Designing a minibinder for ribosomal protein bL21

The target is large ribosomal subunit protein bL21 from Candidatus Woykebacteria.

Target sequence: MKYAVIRTGGKQYKVMEGQTLVIEKVDVEKEKPIEFDQVLLLVEDDKAKIGQPILEAKVKAKVIDHIKGEKIDVFKYKAKTGYHRKIGHRQNLTKVQIEKIG

Starting binder sequence: PSREEQLRQLANNARIIIIFARVEREELREARRGADEDEDGDDADEETADAVAAAAAEFARIFALLFRQMRRIFFKLLSQ

Co-folded model of the target and the binder:
Amino acid sequence: MKYAVIRTGGKQYKVMEGQTLVIEKVDVEKEKPIEFDQVLLLVEDDKAKIGQPILEAKVKAKVIDHIKGEKIDVFKYKAKTGYHRKIGHRQNLTKVQIEKIG
Amino acid sequence: PSREEQLRQLANNARIIIIFARVEREELREARRGADEDEDGDDADEETADAVAAAAAEFARIFALLFRQMRRIFFKLLSQ
């Protein structure tokens, strides 16, 4: 079994070959390849390689789609004072499929 | 390697292990959330428990590998 921990968009993700996951938006067209080069950890069967701080391995993936996250209403504590301000914010996300690790 | 380099390696490896632990915890949390949404419980309890146990075992296995690597660096540091 092989998987890696990568860092992209300020977040870290565990990824496996063949996996589909949703990450912070990347500026790559739908159906185009993308390569993640910030690999922090690589696990392969009974071996683990720890980046110092980054491994030379790369993760190849394909962009499946660009999506929006759920709409978030911001009605925090201030809304209780009688003034209501709704700010619709949706996170820009990218769905990718992991094709090759290493 | 110098003592400074060994300390830097130890700090780096600890940071990555913490990241690994956090990422694994998030994966486990998402697996439990999915089981809860399938609802009700009784049929999902055994299947969910098996999945949680498998995830915990994999986490423990990899954590032990990473911890052993850290321990090796720590002992090298003590021998200087």
């Amino acid at each position: 079994m092989k998987y890696a921990v990568i860092r992209t968009g300020g977040k870290q993700y565990k990824v496996m070959e063949g996996q589909t996951l949703v990450i912070e938006k990347v500026d790559v067209e739908k159906e185009k390849p993308i390569e993640f080069d910030q690999v922090l950890l690589l696990v392969e069967d009974d071996k683990a390689k720890i980046g110092q701080p980054i491994l030379e391995a790369k993760v190849k993936a394909k962009v499946i789609d660009h999506i929006k996250g759920e709409k978030i209403d911001v009605f925090k504590y201030k809304a209780k004072t009688g003034y209501h301000r709704k700010i619709g914010h949706r996170q820009n996300l990218t769905k990718v499929q992991i094709e090759k690790i290493g | 390697p110098s003592r400074e380099e060994q300390l830097r390696q130890l700090a780096n490896n600890a940071r990555i292990i913490i990241i690994f632990a956090r990422v694994e915890r998030e994966e486990l949390r998402e697996a439990r959330r999915g089981a809860d949404e399938d609802e009700d419980g009784d049929d999902a309890d055994e299947e969910t428990a098996d999945a949680v146990a498998a995830a915990a075992a994999e986490f423990a296995r990899i954590f032990a590998l990473l911890f052993r690597q850290m321990r090796r660096i720590f002992f090298k540091l003590l021998s200087q």

Every structure and every change in binding described here is a computed prediction, not a measurement.

1. In the computational model, does F20M tighten or loosen the complex? It loosens it. Phe20, in the binder's first helix, rests against the target's Tyr3 and Leu41, whereas methionine reaches only Leu41. The binder's Leu66 also loses touch with Leu41, although its Ile16 gains that contact. A flexible chain probably covers this patch less well than a flat ring. The starting binder remains the parent sequence.

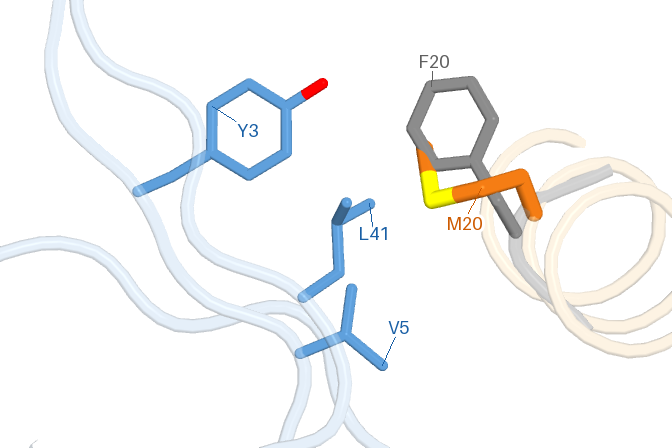
F20M near the target's Tyr3, Val5 and Leu41, with the old side chain gray, the new one orange and target residues blue. Throughout, dashed lines are the polar contacts of just the one model drawn; some don't hold up in repeat predictions, and the text doesn't count them.

2. Is the design with N12P, E24Q and L66I predicted to bind less or more avidly than the parent sequence? Far less avidly, and no reliable pose emerges. In the parent, the binder's Asn12 hydrogen-bonds to the target's Gly51 backbone and Gln52, Glu24 pairs with the target's Lys14, and Leu66 lies against its Leu41 and Ile50. Proline tends to disrupt helices, but the three replacements cannot be judged separately.

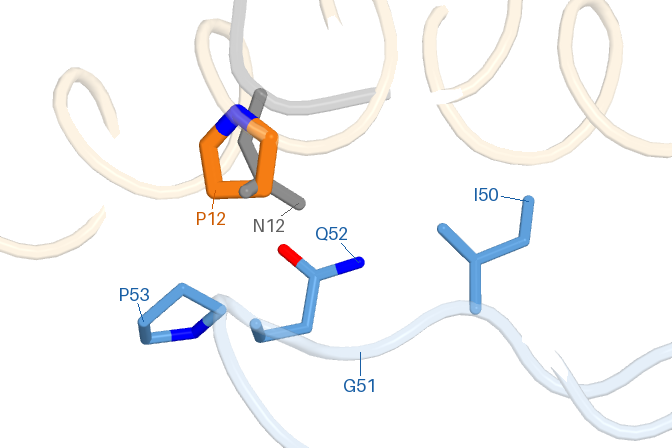
N12P beside the target's Ile50, Gly51, Gln52 and Pro53.

3. What does N12D do to predicted affinity? It reduces it, and the binder's placement becomes uncertain. Aspartate is about the size of asparagine, but it is charged and has no amide NH2 to donate a hydrogen bond. The target's loop at Gly51 and Gln52 may need that donor from the binder.

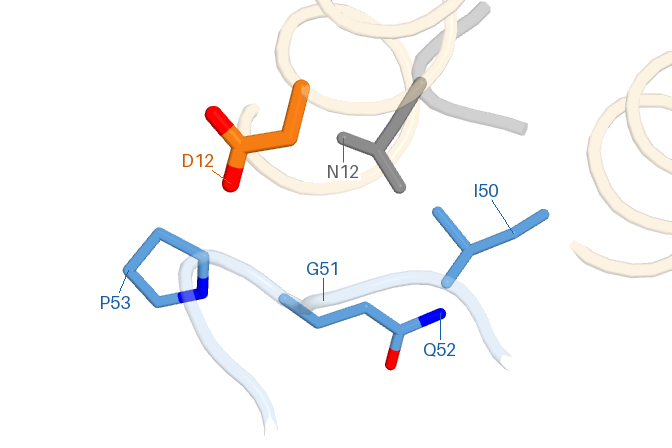
N12D by the target's Gly51 and Gln52.

4. Is the combined effect of I16V, R22K and R61A on modelled affinity positive, negative or null? Negative. In the binder, Val16 keeps the target's Ile50 but trades Gly51 for Leu41. Lys22 does not sustain arginine's hydrogen bond to the target's Gln12. Ala61, in the second helix, gives up both a salt bridge to the target's Asp46 and a hydrogen bond to its Asp45 backbone. Any of these changes could contribute.

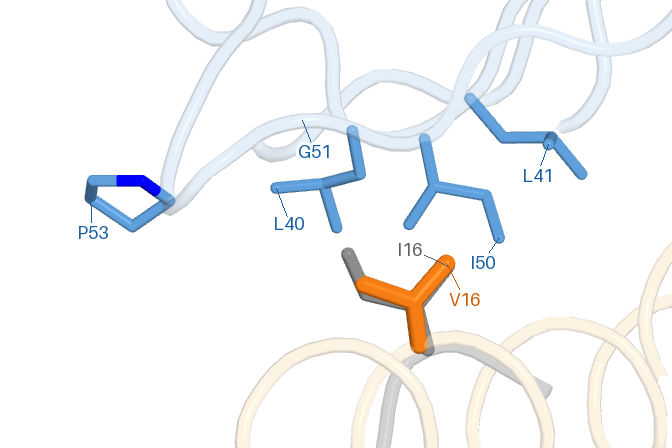
I16V among the target's Leu40, Leu41, Ile50, Gly51 and Pro53.

5. Does E58M tighten or loosen the modelled complex? It loosens it. The binder's Glu58, in the second helix, hydrogen-bonds to the target's Tyr3, while methionine leans on the target's Met1 instead. The binder's Ile16 also picks up the target's Leu41, but these nonpolar contacts apparently do not repay the loss of the polar one.

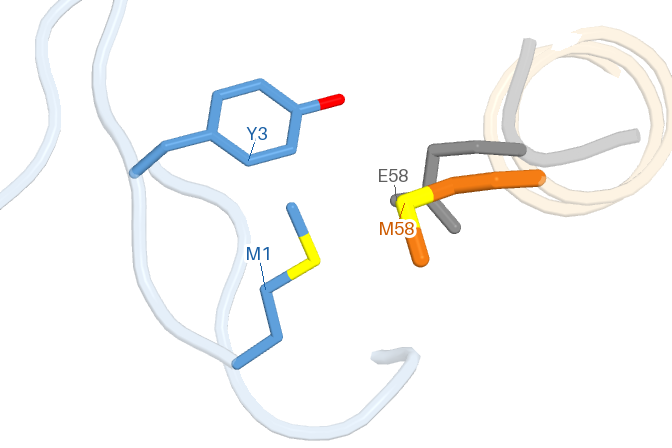
E58M near the target's Met1 and Tyr3.

6. Is the F20T design expected to bind less or more avidly than the parent sequence? Much less avidly, with no dependable pose. Threonine is small, polar and poorly suited to a helix, and it probably cannot span the target's Tyr3 and Leu41 as phenylalanine does. Together with the methionine result, this suggests that binder position 20 needs a broad hydrophobic surface.

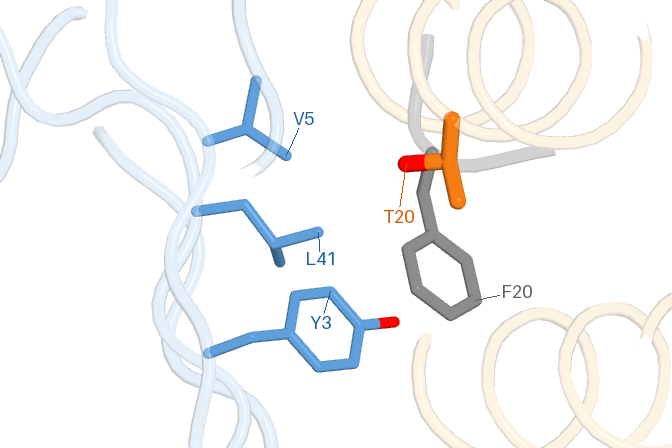
F20T facing the target's Tyr3, Val5 and Leu41.

7. What does I19L do to computed affinity? It lowers it. At this first-helix position, leucine touches the same target residues as isoleucine, Gln12 and Leu40, and the binder's Ile16 even adds Leu41. The contacts do not explain the decline, though the different branching may fit less snugly.

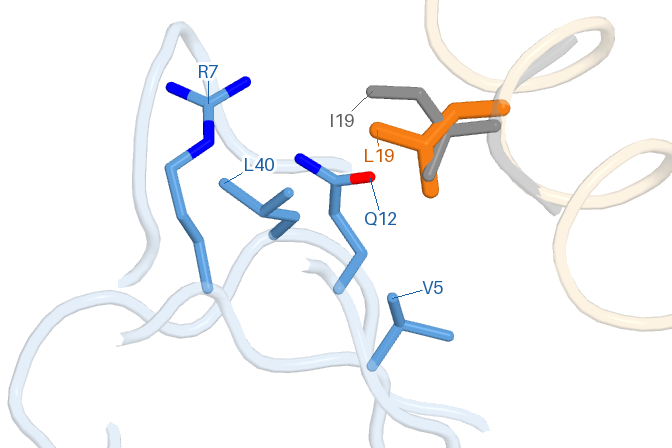
I19L near the target's Val5, Arg7, Gln12 and Leu40.

8. Is the predicted effect of I19A positive, negative or null? Negative. Alanine still meets the target's Gln12 but falls short of Leu40. The binder also loses Arg22's hydrogen bond to Gln12 and its packing from Asn13 to Ile50 and from Glu24 to Lys14, while making new contacts with the target's Tyr13 and Tyr3. Isoleucine's size and shape may both help seat the helix.

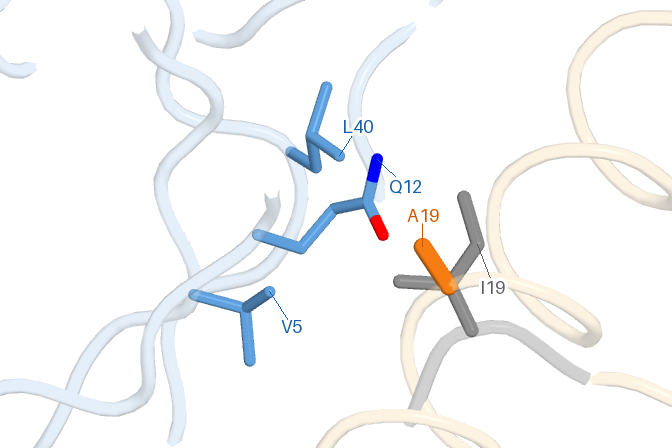
I19A near the target's Val5, Gln12 and Leu40.

9. In the model, does L65K tighten or loosen the complex? It loosens it, and the pose is no longer trustworthy. The binder's Leu65, in the second helix, lies against the target's Asp46. Lysine might seem a natural partner for that acid, but the target's Lys47 is adjacent and the binder's Arg61 already pairs with Asp46, so more positive charge may be unwelcome.

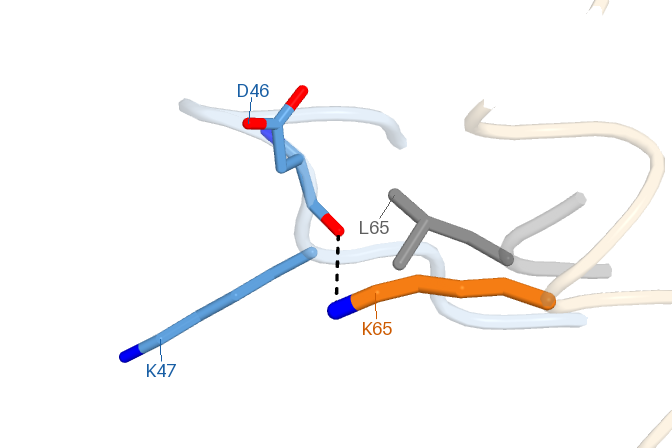
L65K beside the target's Asp46 and Lys47.

10. Is the E27Q design predicted to bind less or more avidly than the parent sequence? About equally avidly. The binder's Glu27 forms a salt bridge with the target's Lys14, which neutral glutamine only grazes. That ion pair seems to add little, perhaps because the binder's Glu24 pairs with the same lysine. The parent sequence keeps Glu27.

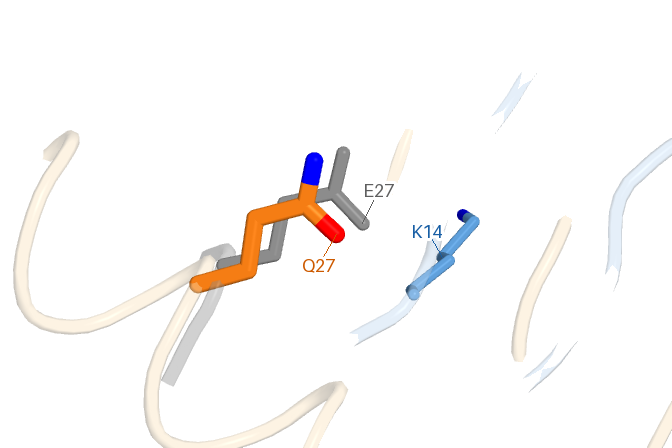
E27Q next to the target's Lys14.

11. What does E58P do to predicted affinity? It reduces it sharply, leaving no convincing pose. Like methionine, proline cannot make glutamate's hydrogen bond to the target's Tyr3. It also lacks the backbone NH needed within the binder's second helix, which may be why it costs more.

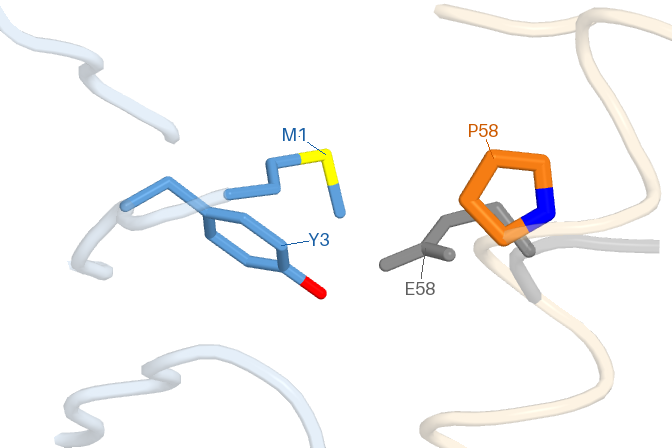
E58P near the target's Met1 and Tyr3.

12. Is the effect of E24V on modelled affinity positive, negative or null? Strongly positive. The binder gives up Glu24's salt bridge with the target's Lys14, and valine makes no lasting target contact. Meanwhile Phe59, in the binder's second helix, comes to rest against Lys14. The gain is thus probably indirect: a compact nonpolar residue may let the helices settle better around the lysine. This design becomes the parent sequence.

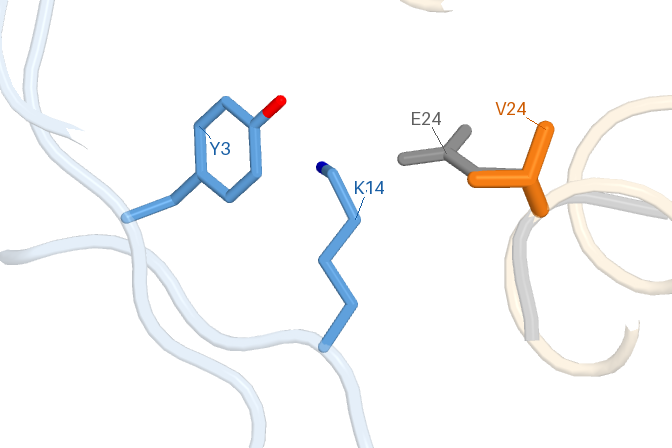
E24V near the target's Tyr3 and Lys14.

13. Do F20Y, L66V and Q69I together tighten or loosen the computed complex? They loosen it greatly, and the binder has no reliable placement. Tyrosine adds a hydroxyl to the ring that meets the target's Tyr3 and Leu41, valine shortens the side chain serving its Leu41 and Ile50, and isoleucine cannot make Gln69's hydrogen bond to its Ala48 backbone. Which replacement matters most is unresolved, and Val24 alone is carried on.

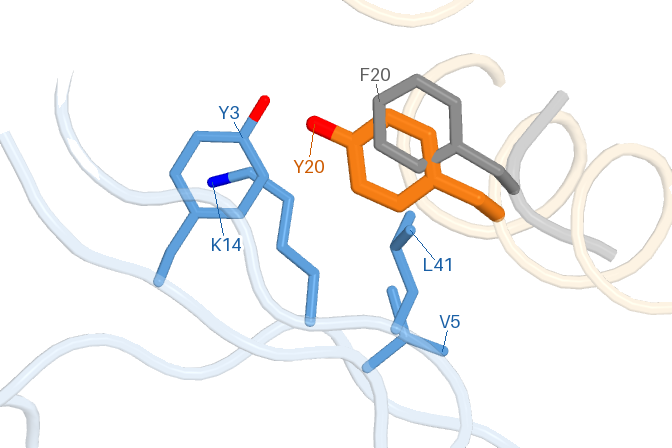
F20Y, laid onto the parent's pose, near the target's Tyr3, Val5, Lys14 and Leu41.

14. Is the N12A design expected to bind less or more avidly than the parent sequence? Far less avidly. Alanine merely brushes the target's Gly51 and Gln52, to which asparagine is hydrogen-bonded. The binder's Ile16 also loses Gly51 and its Gln69 loses the bond to Ala48. Relief of a like-charge approach between the binder's Arg15 and the target's Arg7 does not compensate. As with aspartate, the missing amide seems to be the problem.

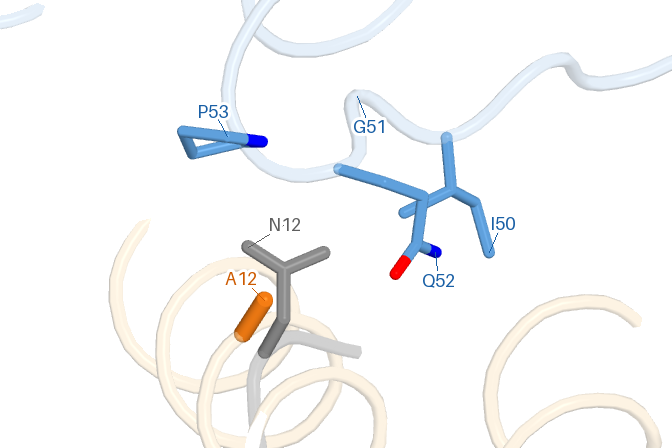
N12A beside the target's Gly51, Gln52 and Pro53.

15. What do N13M, R15H and L66G do to predicted affinity? They reduce it. In the binder, Met13 touches the target's Ile50 and Gln52 without asparagine's hydrogen bond, His15 avoids the target's Arg7, and Gly66 surrenders Leu41 and nearly all contact with Ile50. The binder's Asn12 also loses its hydrogen bonds, shifting toward the target's Pro53, and Phe59 leaves Lys14. Glycine in a helix is a plausible culprit, but it is not tested alone.

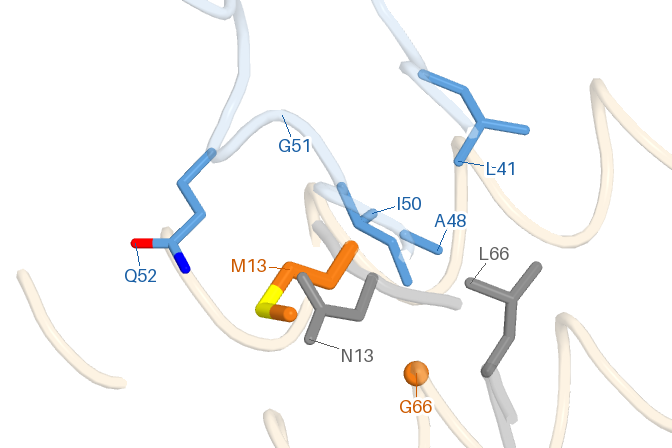
N13M and L66G near the target's Leu41, Ala48, Ile50, Gly51 and Gln52.

16. Is the computed effect of F59V positive, negative or null? Negative. The binder's Phe59 lies against the target's Lys14, and the shorter valine has no stable contact, although the binder's Arg61 regains its bond to the target's Asp45 backbone. The ring may be useful as a surface for lysine's long side chain, or as support between the binder's helices.

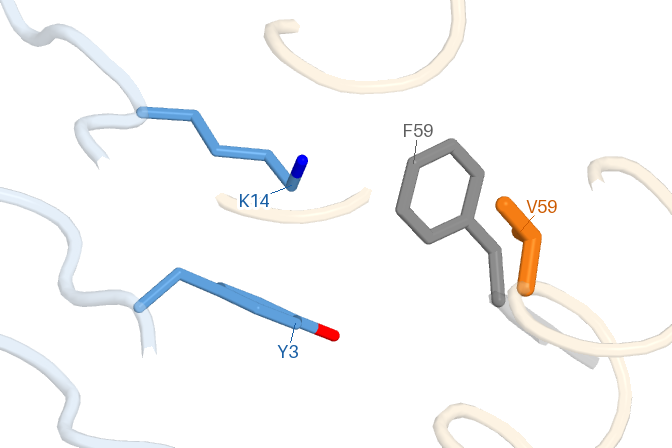
F59V near the target's Tyr3 and Lys14.

17. In the model, does I16M tighten or loosen the complex? It loosens it markedly. Methionine keeps the target's Ile50 and Gly51 and also reaches Leu40 and Pro53. Elsewhere, the binder gains contacts with Tyr3 and Asp45, but its Asn13 leaves Ile50, Phe59 leaves Lys14 and Gln69 loses its bond to Ala48. The longer chain may nudge the binder out of position, so touching more residues need not mean fitting better.

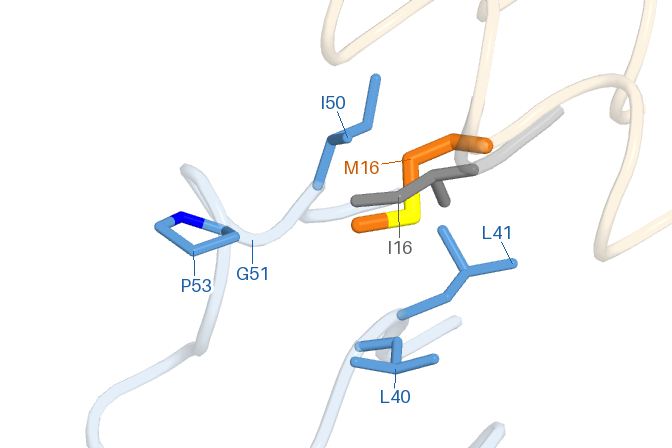
I16M among the target's Leu40, Leu41, Ile50, Gly51 and Pro53.

18. Is the design with Q9S, I62A and L65F predicted to bind less or more avidly than the parent sequence? Much less avidly, with no credible pose. In the parent, the binder's Gln9 and Leu65 only skim the target's Gln52 and Asp46, respectively, while Ile62 sits against its Val43. Alanine could leave a gap there and phenylalanine could crowd the loop, but the replacements' effects cannot be separated.

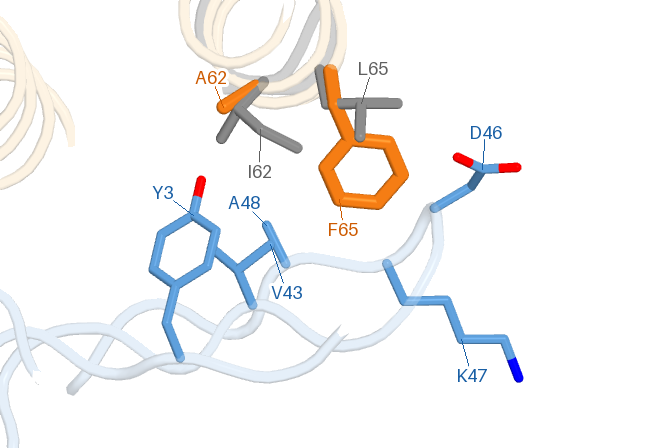
L65F and I62A, laid onto the parent's pose, near the target's Tyr3, Val43, Asp46, Lys47 and Ala48.

19. What do N13M, F20W and L77I do to predicted affinity? They raise it. The binder's Trp20 covers the target's Tyr3 and Leu41 and adds a hydrogen bond to Tyr3. Met13 keeps Ile50 but drops the bond to Gln52, and position 77 stays clear of the target. The binder also gains contacts from Asn12 to Pro53, Arg61 to Asp45 and Gln69 to Ile50, while Phe59 leaves Lys14. Tryptophan is an appealing explanation, but none of the three is isolated. All are kept.

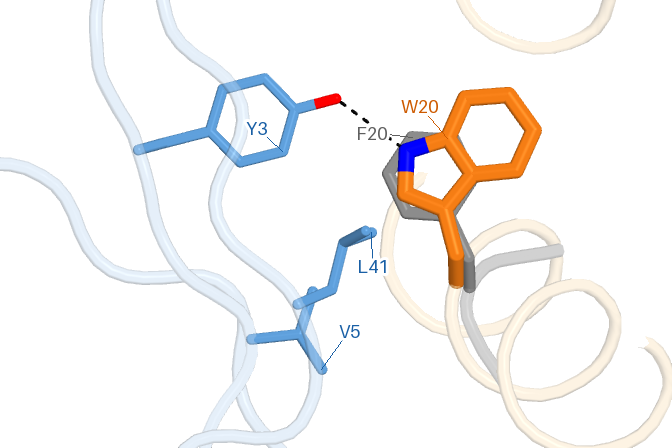
F20W against the target's Tyr3, Val5 and Leu41.

The best design carries N13M, F20W, E24V and L77I. It has a confidently modelled interface and is predicted to bind far better than the starting binder.

Final binder sequence: PSREEQLRQLANMARIIIIWARVVREELREARRGADEDEDGDDADEETADAVAAAAAEFARIFALLFRQMRRIFFKILSQ

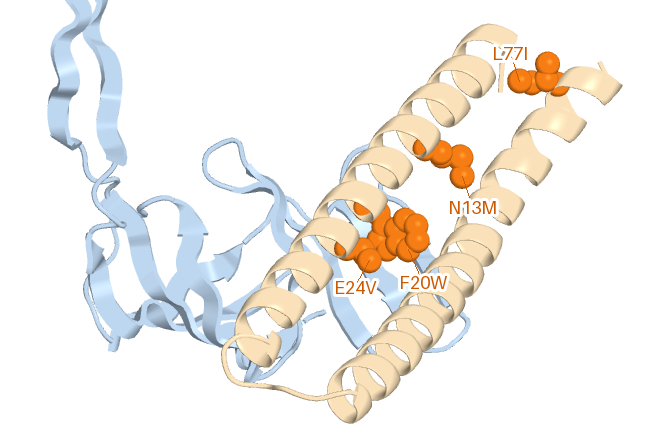
The final complex, with the target pale blue, the binder pale orange and side chains that differ from the start as orange spheres.

The predictions favor a binder that covers the target's nonpolar strand residues with well-fitted side chains. Binder position 20 prefers a large aromatic over the target's Tyr3 and Leu41: phenylalanine or, in the best design, tryptophan. Isoleucine suits positions 16 and 19, which meet the target's Leu40, Ile50, Gly51 and Gln12. The binder's Met13, Ile62 and Leu66 complete the cover over Ile50, Val43 and Leu41, though their individual worth is untested.

Among polar contacts, the predictions most clearly favor the binder's Asn12, whose amide bonds to the target's Gly51 backbone. The best design also links its Gln9 to the target's Gln52, Arg22 to Gln12, Arg61 to Asp45 and Asp46, and Gln69 to Ala48. Salt bridges to the target's Lys14 look less valuable, since valine does far better than glutamate at binder position 24 and glutamine does about as well at 27. The binder's Glu58 and Phe59 are worth keeping, even without steady target contacts in the final model.

The predictions argue against proline within the helices, alanine or aspartate at binder position 12, methionine at 16, 20 or 58, leucine or alanine at 19, threonine at 20, valine at 59 and lysine at 65.